User: My target is a PRC-barrel domain-containing protein from Pseudomonadota, possibly just one domain of it.

Target: MVMASFASVAPANAESLQHSVFMRGQIVDMRDDIATVCIGSADGARIGQVLDVARVVPVTIPAKSGPAFRRKDVGHVRIDSIVDTHFARATVIGGEAKVHDIVELRRE

Starting minibinder: QSELERLLEEAKKIPGGIEIFANWDPKKDTTQLSFEGEIDGVLYMFTKTFKSKEDFLNNEEKQVELLRKFLKLVQQ

Here is the predicted structure of the unmutated complex.
Amino acid sequence: MVMASFASVAPANAESLQHSVFMRGQIVDMRDDIATVCIGSADGARIGQVLDVARVVPVTIPAKSGPAFRRKDVGHVRIDSIVDTHFARATVIGGEAKVHDIVELRRE
Amino acid sequence: QSELERLLEEAKKIPGGIEIFANWDPKKDTTQLSFEGEIDGVLYMFTKTFKSKEDFLNNEEKQVELLRKFLKLVQQ
């Protein structure tokens, strides 16, 4: 049978959230402009990838109960090396980055 | 058609939509899912921990349950 499996460009049964889940890690250490991030080879980290650095801060909203937050895009890092399955090392290439900031592997 | 499809269509009405992020914790070998949506500059989020990202992605009933809970949260 010559029916090519590459023709699965529109899988009707793939209505799961598979296309909507992106990998995220935390900066666990900073040395100068080099960050250690908790995104490793098991998470899809690859040398040369650029990750957005985000900081989530609390805000006060008078009319609502419960905690509220705001996301701030504070910088960008580029992966320079894969440390292991759990971690990578990345250089700040724009803005700023601090320990506990979030890095996200978006598909762009 | 499906309940998941219906919930996803409702989620798209949120400006910016719903984003789901996965944080791998290699020390615990678990994955934290963070459901996030932004309305009027406010980030609504909640997290749930799963054995793995695949554990969540292979469980449509849990996906439906959590999407319903998240949509109720952002509508309060």
């Amino acid at each position: 049978m010559v029916m090519a499996s590459f023709a699965s460009v529109a899988p009707a049964n793939a209505e799961s959230l598979q296309h909507s889940v992106f990998m995220r890690g935390q900066i666990v250490d900073m040395r100068d402009d080099i960050a250690t991030v908790c995104i490793g080879s098991a998470d899809g980290a690859r040398i040369g990838q650029v990750l957005d650095v985000a900081r989530v801060v609390p805000v006060t909203i008078p009319a609502k109960s419960g905690p509220a937050f705001r996301r701030k895009d504070v910088g960008h890092v580029r992966i320079d090396s894969i440390v292991d399955t759990h971690f990578a090392r990345a250089t700040v290439i724009g803005g700023e980055a601090k320990v506990h900031d979030i890095v996200e592997l978006r598909r762009e | 058609q499906s309940e998941l499809e219906r919930l996803l269509e409702e989620a798209k009405k949120i400006p910016g939509g719903i984003e789901i992020f996965a944080n791998w914790d290699p020390k615990k070998d678990t994955t934290q899912l963070s459901f996030e949506g932004e309305i009027d500059g406010v980030l609504y989020m909640f997290t749930k921990t799963f054995k793995s990202k695949e554990d969540f992605l292979n469980n449509e009933e849990k996906q439906v349950e959590l999407l319903r809970k998240f949509l109720k949260l952002v509508q309060q």

What is the site like?

Advisor: It spans the target's barrel strands, the helical stretch around Leu17 and the loop carrying Lys64. All structures and effects here are computed predictions, judged at the interface, and none is measured. Each mutant is compared with the baseline, the best design so far.

User: What does E5D+F56Y do?

Advisor: Predicted binding is weaker. Binder Glu5, in helix 1, lies near the like-charged target Glu15, and Phe56, in helix 2, touches target Leu17. The mutant has no reliable placement, so neither swap can be singled out.

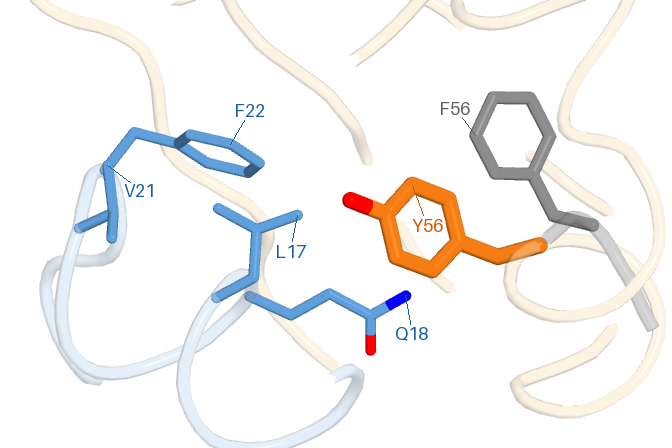
F56Y near target Leu17 and Val21, with the old side chain gray, the new one orange and target residues blue. Dashes in these pictures mark polar contacts in a single prediction; the text follows the consensus of the predictions, so the two can differ.

User: And F21Y, in strand 1?

Advisor: It is expected to hurt. Binder Phe21 rests against target Phe22, Arg24, Glu104 and Arg106. The tyrosine mutant docks uncertainly, perhaps because its hydroxyl lacks room.

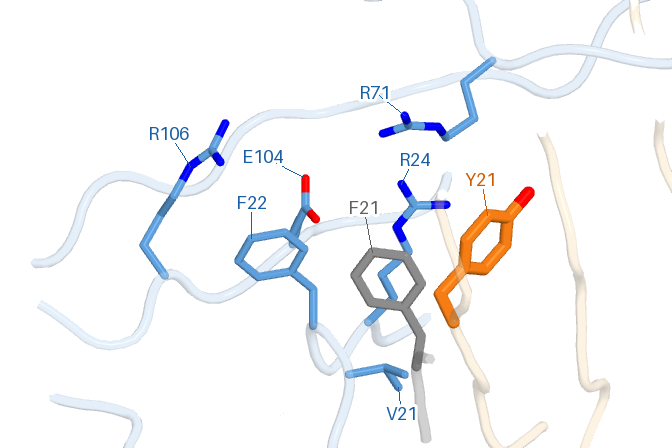
F21Y beside target Phe22, Arg24 and Glu104.

User: How about A22L next door?

Advisor: It is predicted to be tolerated, though the baseline stays. Leucine keeps alanine's backbone hydrogen bonds to target Phe22 and Arg24 and its contact with Met23. It also reaches target Val21, which binder Lys53 loses, possibly an even trade.

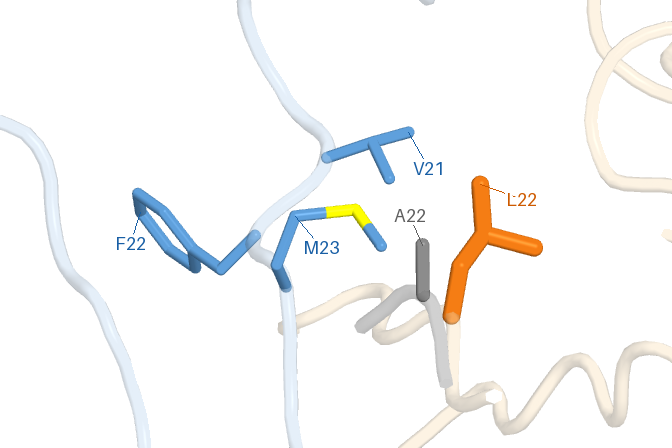
A22L beside target Val21, Phe22 and Met23.

User: What about A22P+L57P?

Advisor: This is a poorer predicted binder, with no dependable pose. Proline lacks the backbone NH for strand pairing at binder position 22. It could also distort helix 2, where Leu57 meets target Leu17 and Gln18.

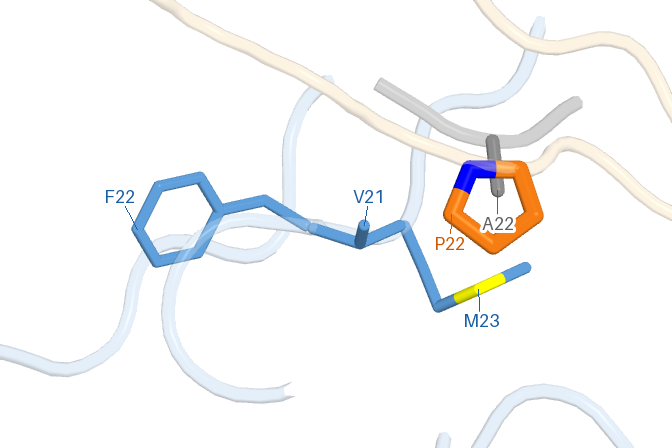
A22P, laid onto the baseline's pose, near target Phe22 and Met23.

User: And M45I+Q63M?

Advisor: The pair is predicted to diminish binding. Binder Met45, in strand 3, contacts target Phe69, and Gln63, in helix 3, contacts target Leu17. Branched isoleucine may fit less well than flexible methionine, but the mutant's position is unresolved and either swap could be responsible.

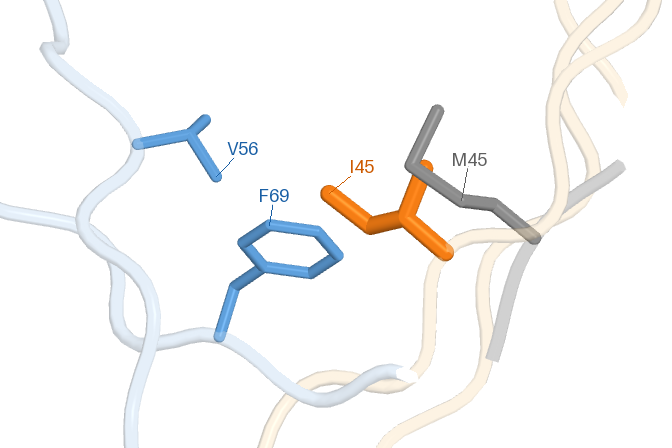
M45I near target Val56 and Phe69.

User: What does L8I do in helix 1?

Advisor: It is predicted to be damaging. Binder Leu8 leans on target Leu17, and the mutant finds no convincing pose. Isoleucine branches closer to the backbone, which may suit this helical contact less well.

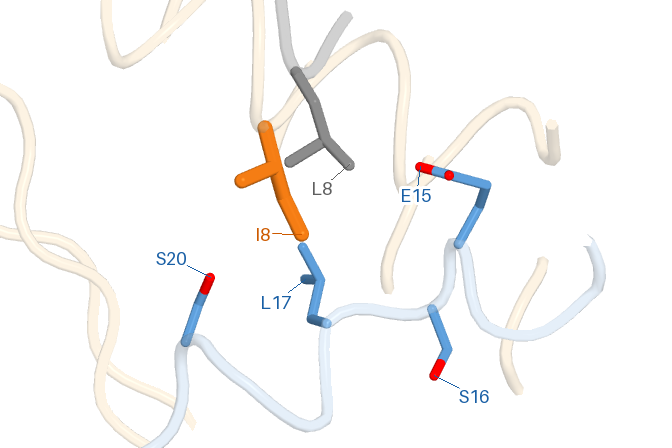
L8I, laid onto the baseline's pose, near target Leu17.

User: How does V42I+F56S fare?

Advisor: Predicted binding is stronger, making this the baseline. In binder strand 3, Val42 touches only target Ile61, while the longer Ile42 adds Val59 and Arg70. Ser56 gives up most of phenylalanine's contact with target Leu17. Wider hydrophobic coverage may explain the gain, though the swaps are not separated.

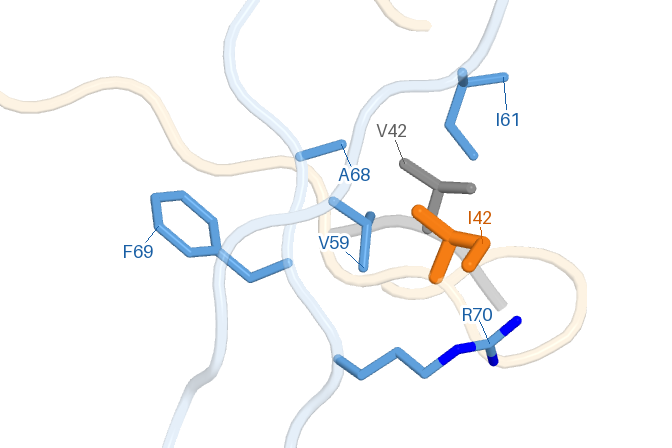
V42I beside target Val59, Ile61 and Arg70.

User: And L73K+Q76N, near the binder's C-terminus?

Advisor: Predicted binding is about the same, so the baseline stays. Binder Leu73 and Gln76 touch target Lys64 and form hydrogen bonds with it involving backbone atoms. Neither replacement keeps a lasting contact, suggesting those interactions are dispensable.

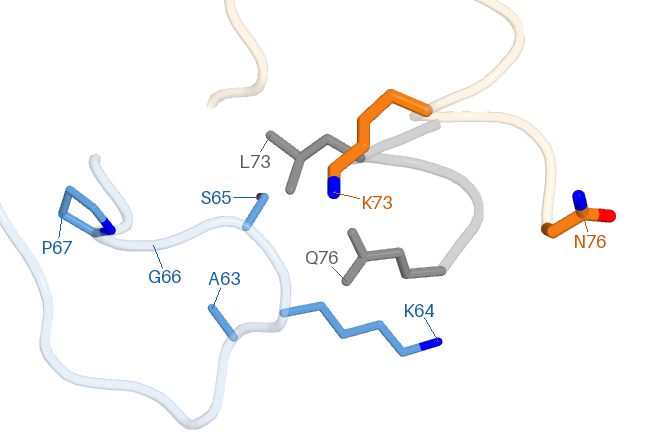
L73K+Q76N by the target loop from Ala63 to Pro67.

User: What about W24Y, in strand 1?

Advisor: It is expected to help and is carried forward. Binder Trp24 touches target Cys38, His86 and Phe87. Tyrosine keeps the first two, while binder Pro26 takes up Phe87 and Met45 gains a backbone hydrogen bond to target Pro67. The smaller ring may let its neighbors settle closer.

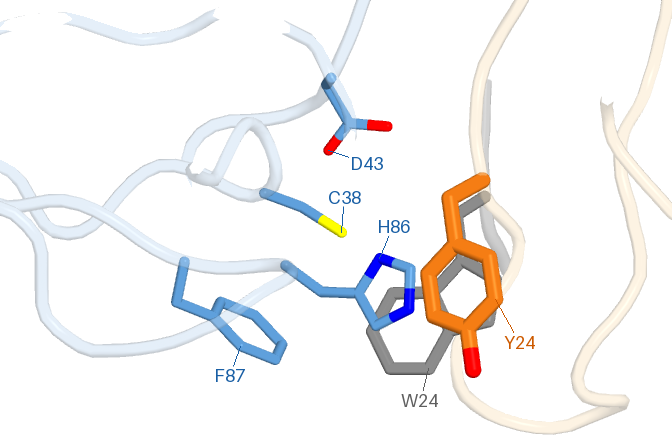
W24Y near target Cys38, His86 and Phe87.

User: And M45Y+L73M?

Advisor: Predicted binding is much weaker, with no trustworthy docking. Binder Met45 touches target Phe69, where a rigid ring may not fit. Leu73 borders target Gly66, but its earlier replacement is tolerated, so suspicion falls on Tyr45, without proof.

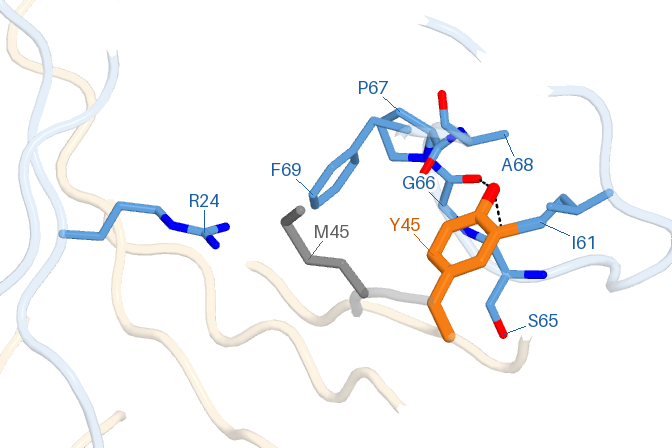
M45Y near target Pro67 and Phe69.

User: What does S34D do in strand 2?

Advisor: It is expected to hurt badly. Binder Ser34 only grazes target Arg24. Aspartate might seem a natural partner for arginine, yet no credible pose emerges, and the contacts do not explain why.

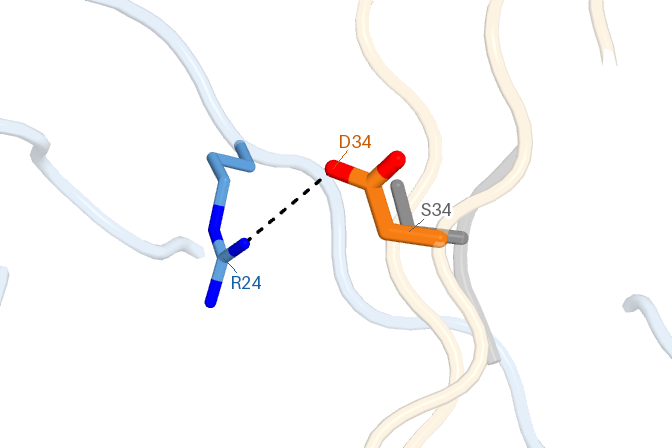
S34D near target Arg24.

User: How about F46A+S56F?

Advisor: This is a better predicted binder and the new baseline. Ala46, in binder strand 3, loses phenylalanine's contact with target Pro67, and the restored Phe56, like serine, only brushes target Leu17. The gain may be indirect, as binder Asn23 and Gln76 form hydrogen bonds to target Arg24 and Ser65, respectively.

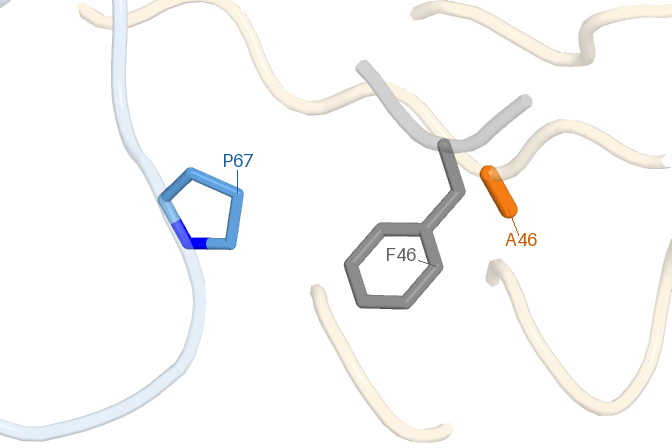
F46A near target Pro67.

User: And K53I+F70L?

Advisor: The pair is predicted to boost binding greatly and becomes the baseline. In binder helix 2, Lys53 touches target Val21 and Met23, whereas Ile53 touches Val21 and Arg107. Binder Glu54 gains a salt bridge to Arg107, and Tyr44 a hydrogen bond to target Lys64. Replacing a positive charge near arginine with a hydrophobic group plausibly helps. Position 70 makes no lasting target contact either way, but could contribute through the fold.

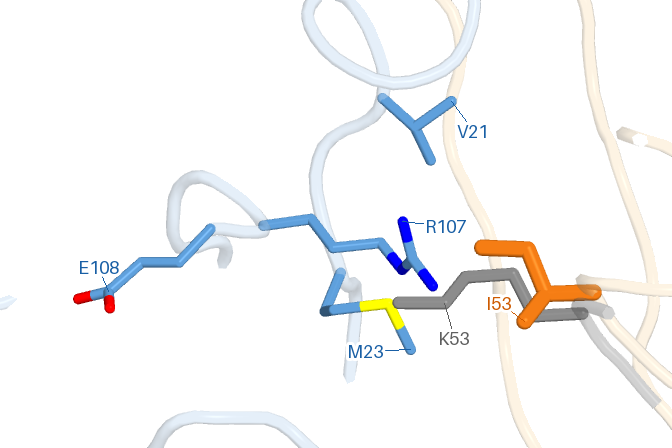
K53I near target Val21, Met23 and Arg107.

User: What about E36D, in strand 2?

Advisor: It is predicted to diminish binding. Both acids form a salt bridge with target Arg24, but binder Tyr44 loses its hydrogen bond to target Lys64. The shorter side chain may hold its bridge at the cost of fit elsewhere.

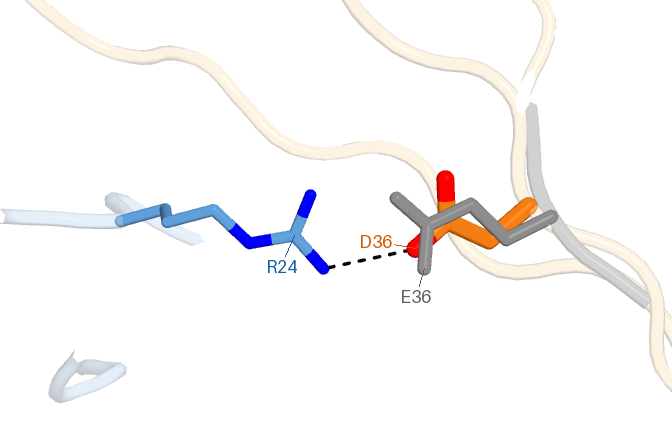
E36D beside target Arg24.

User: And V74E, in helix 3?

Advisor: It is predicted to be very damaging. Binder Val74 hardly touches target Lys64, and glutamate finds no steady partner. Binder Glu5 also loses target Asn13, but these small changes do not account for so large a drop.

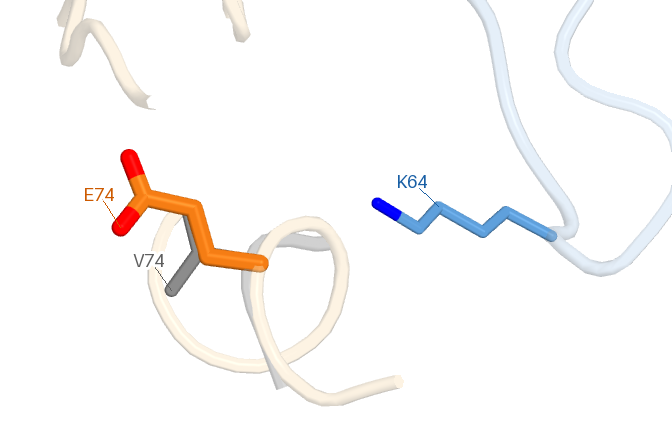
V74E near target Lys64.

User: How does E60S+Q76Y fare?

Advisor: Predicted binding is weaker. Binder Glu60, in helix 3, skims target Asn13, and Gln76 touches target Lys64. Neither replacement holds a contact. The hydrogen bond from binder Tyr44 to Lys64 again disappears, which may contribute.

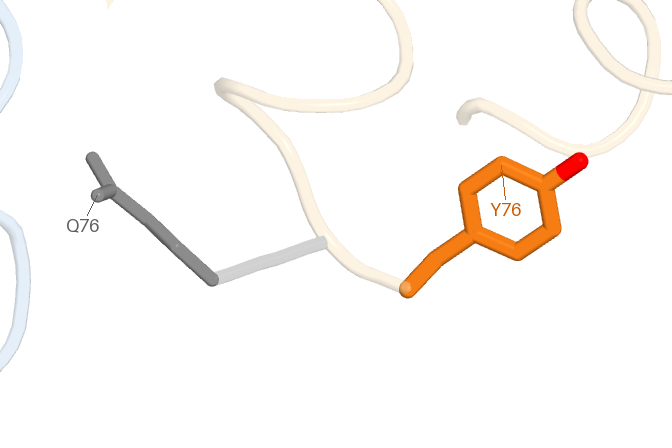
Q76Y, with the old binder laid onto the new pose and no target residue close enough to draw.

User: And F21W+A22T?

Advisor: This is a far poorer predicted binder, with no well-defined pose. Binder Phe21 fits against target Phe22, Arg24 and Glu104, while Ala22 pairs with the same target strand. Tryptophan may be too bulky, echoing tyrosine here, though threonine could share the blame.

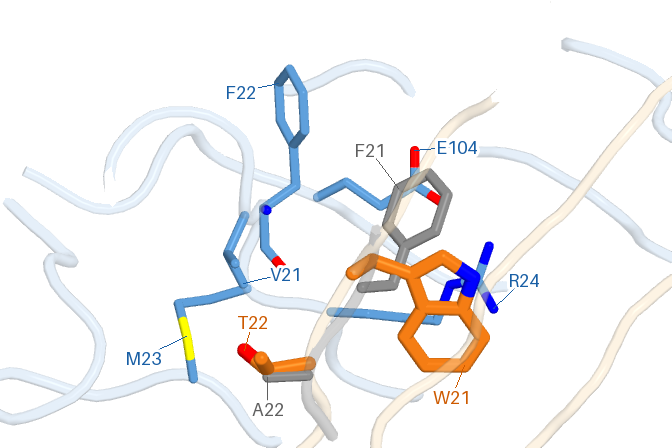
F21W+A22T, laid onto the baseline's pose, near target Phe22, Arg24 and Glu104.

User: Which design is best overall?

Advisor: The one carrying W24Y+V42I+F46A+K53I+F70L, with position 56 back to phenylalanine. Its predicted binding is far stronger than the starting design's, and its interface is modelled with confidence.

Final design: QSELERLLEEAKKIPGGIEIFANYDPKKDTTQLSFEGEIDGILYMATKTFKSIEDFLNNEEKQVELLRKLLKLVQQ

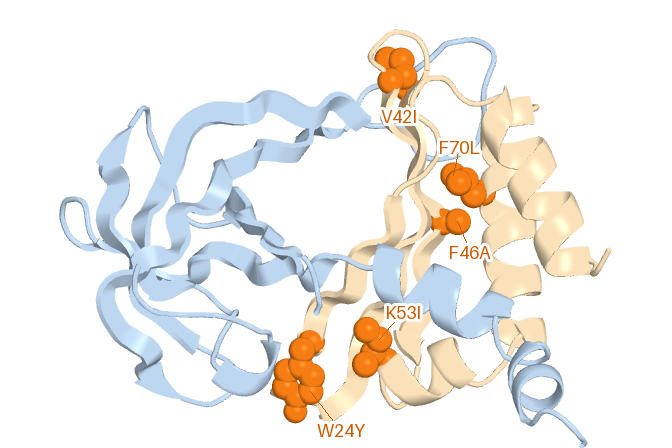
The final complex, target pale blue and binder pale orange, with side chains that differ from the start as orange spheres.

User: So what does this target want?

Advisor: The predictions favor backbone pairing along two strands: binder Ile20 and Ala22 with target Phe22 and Arg24, and binder Leu43 with target Phe69. Around these, they favor phenylalanine at binder position 21, alanine or leucine at 22, tyrosine at 24 by target His86, and glutamate at 36 for target Arg24.

The best design also sets binder Leu4, Ile20 and Leu57 against target Leu17, Met45 against target Phe69, and Tyr44 against target Lys64. Ile42, by target Ile61, and Ile53, by target Val21 and Arg107, look useful, though each arrives with a second swap. Binder Glu54 supplies an acid for that arginine.

The predictions argue against larger rings at binder position 21, isoleucine at 8, a shorter acid at 36, and new acids at 34 or 74. From paired swaps, they also caution against proline in the pairing strand or helix 2, and against replacing Met45.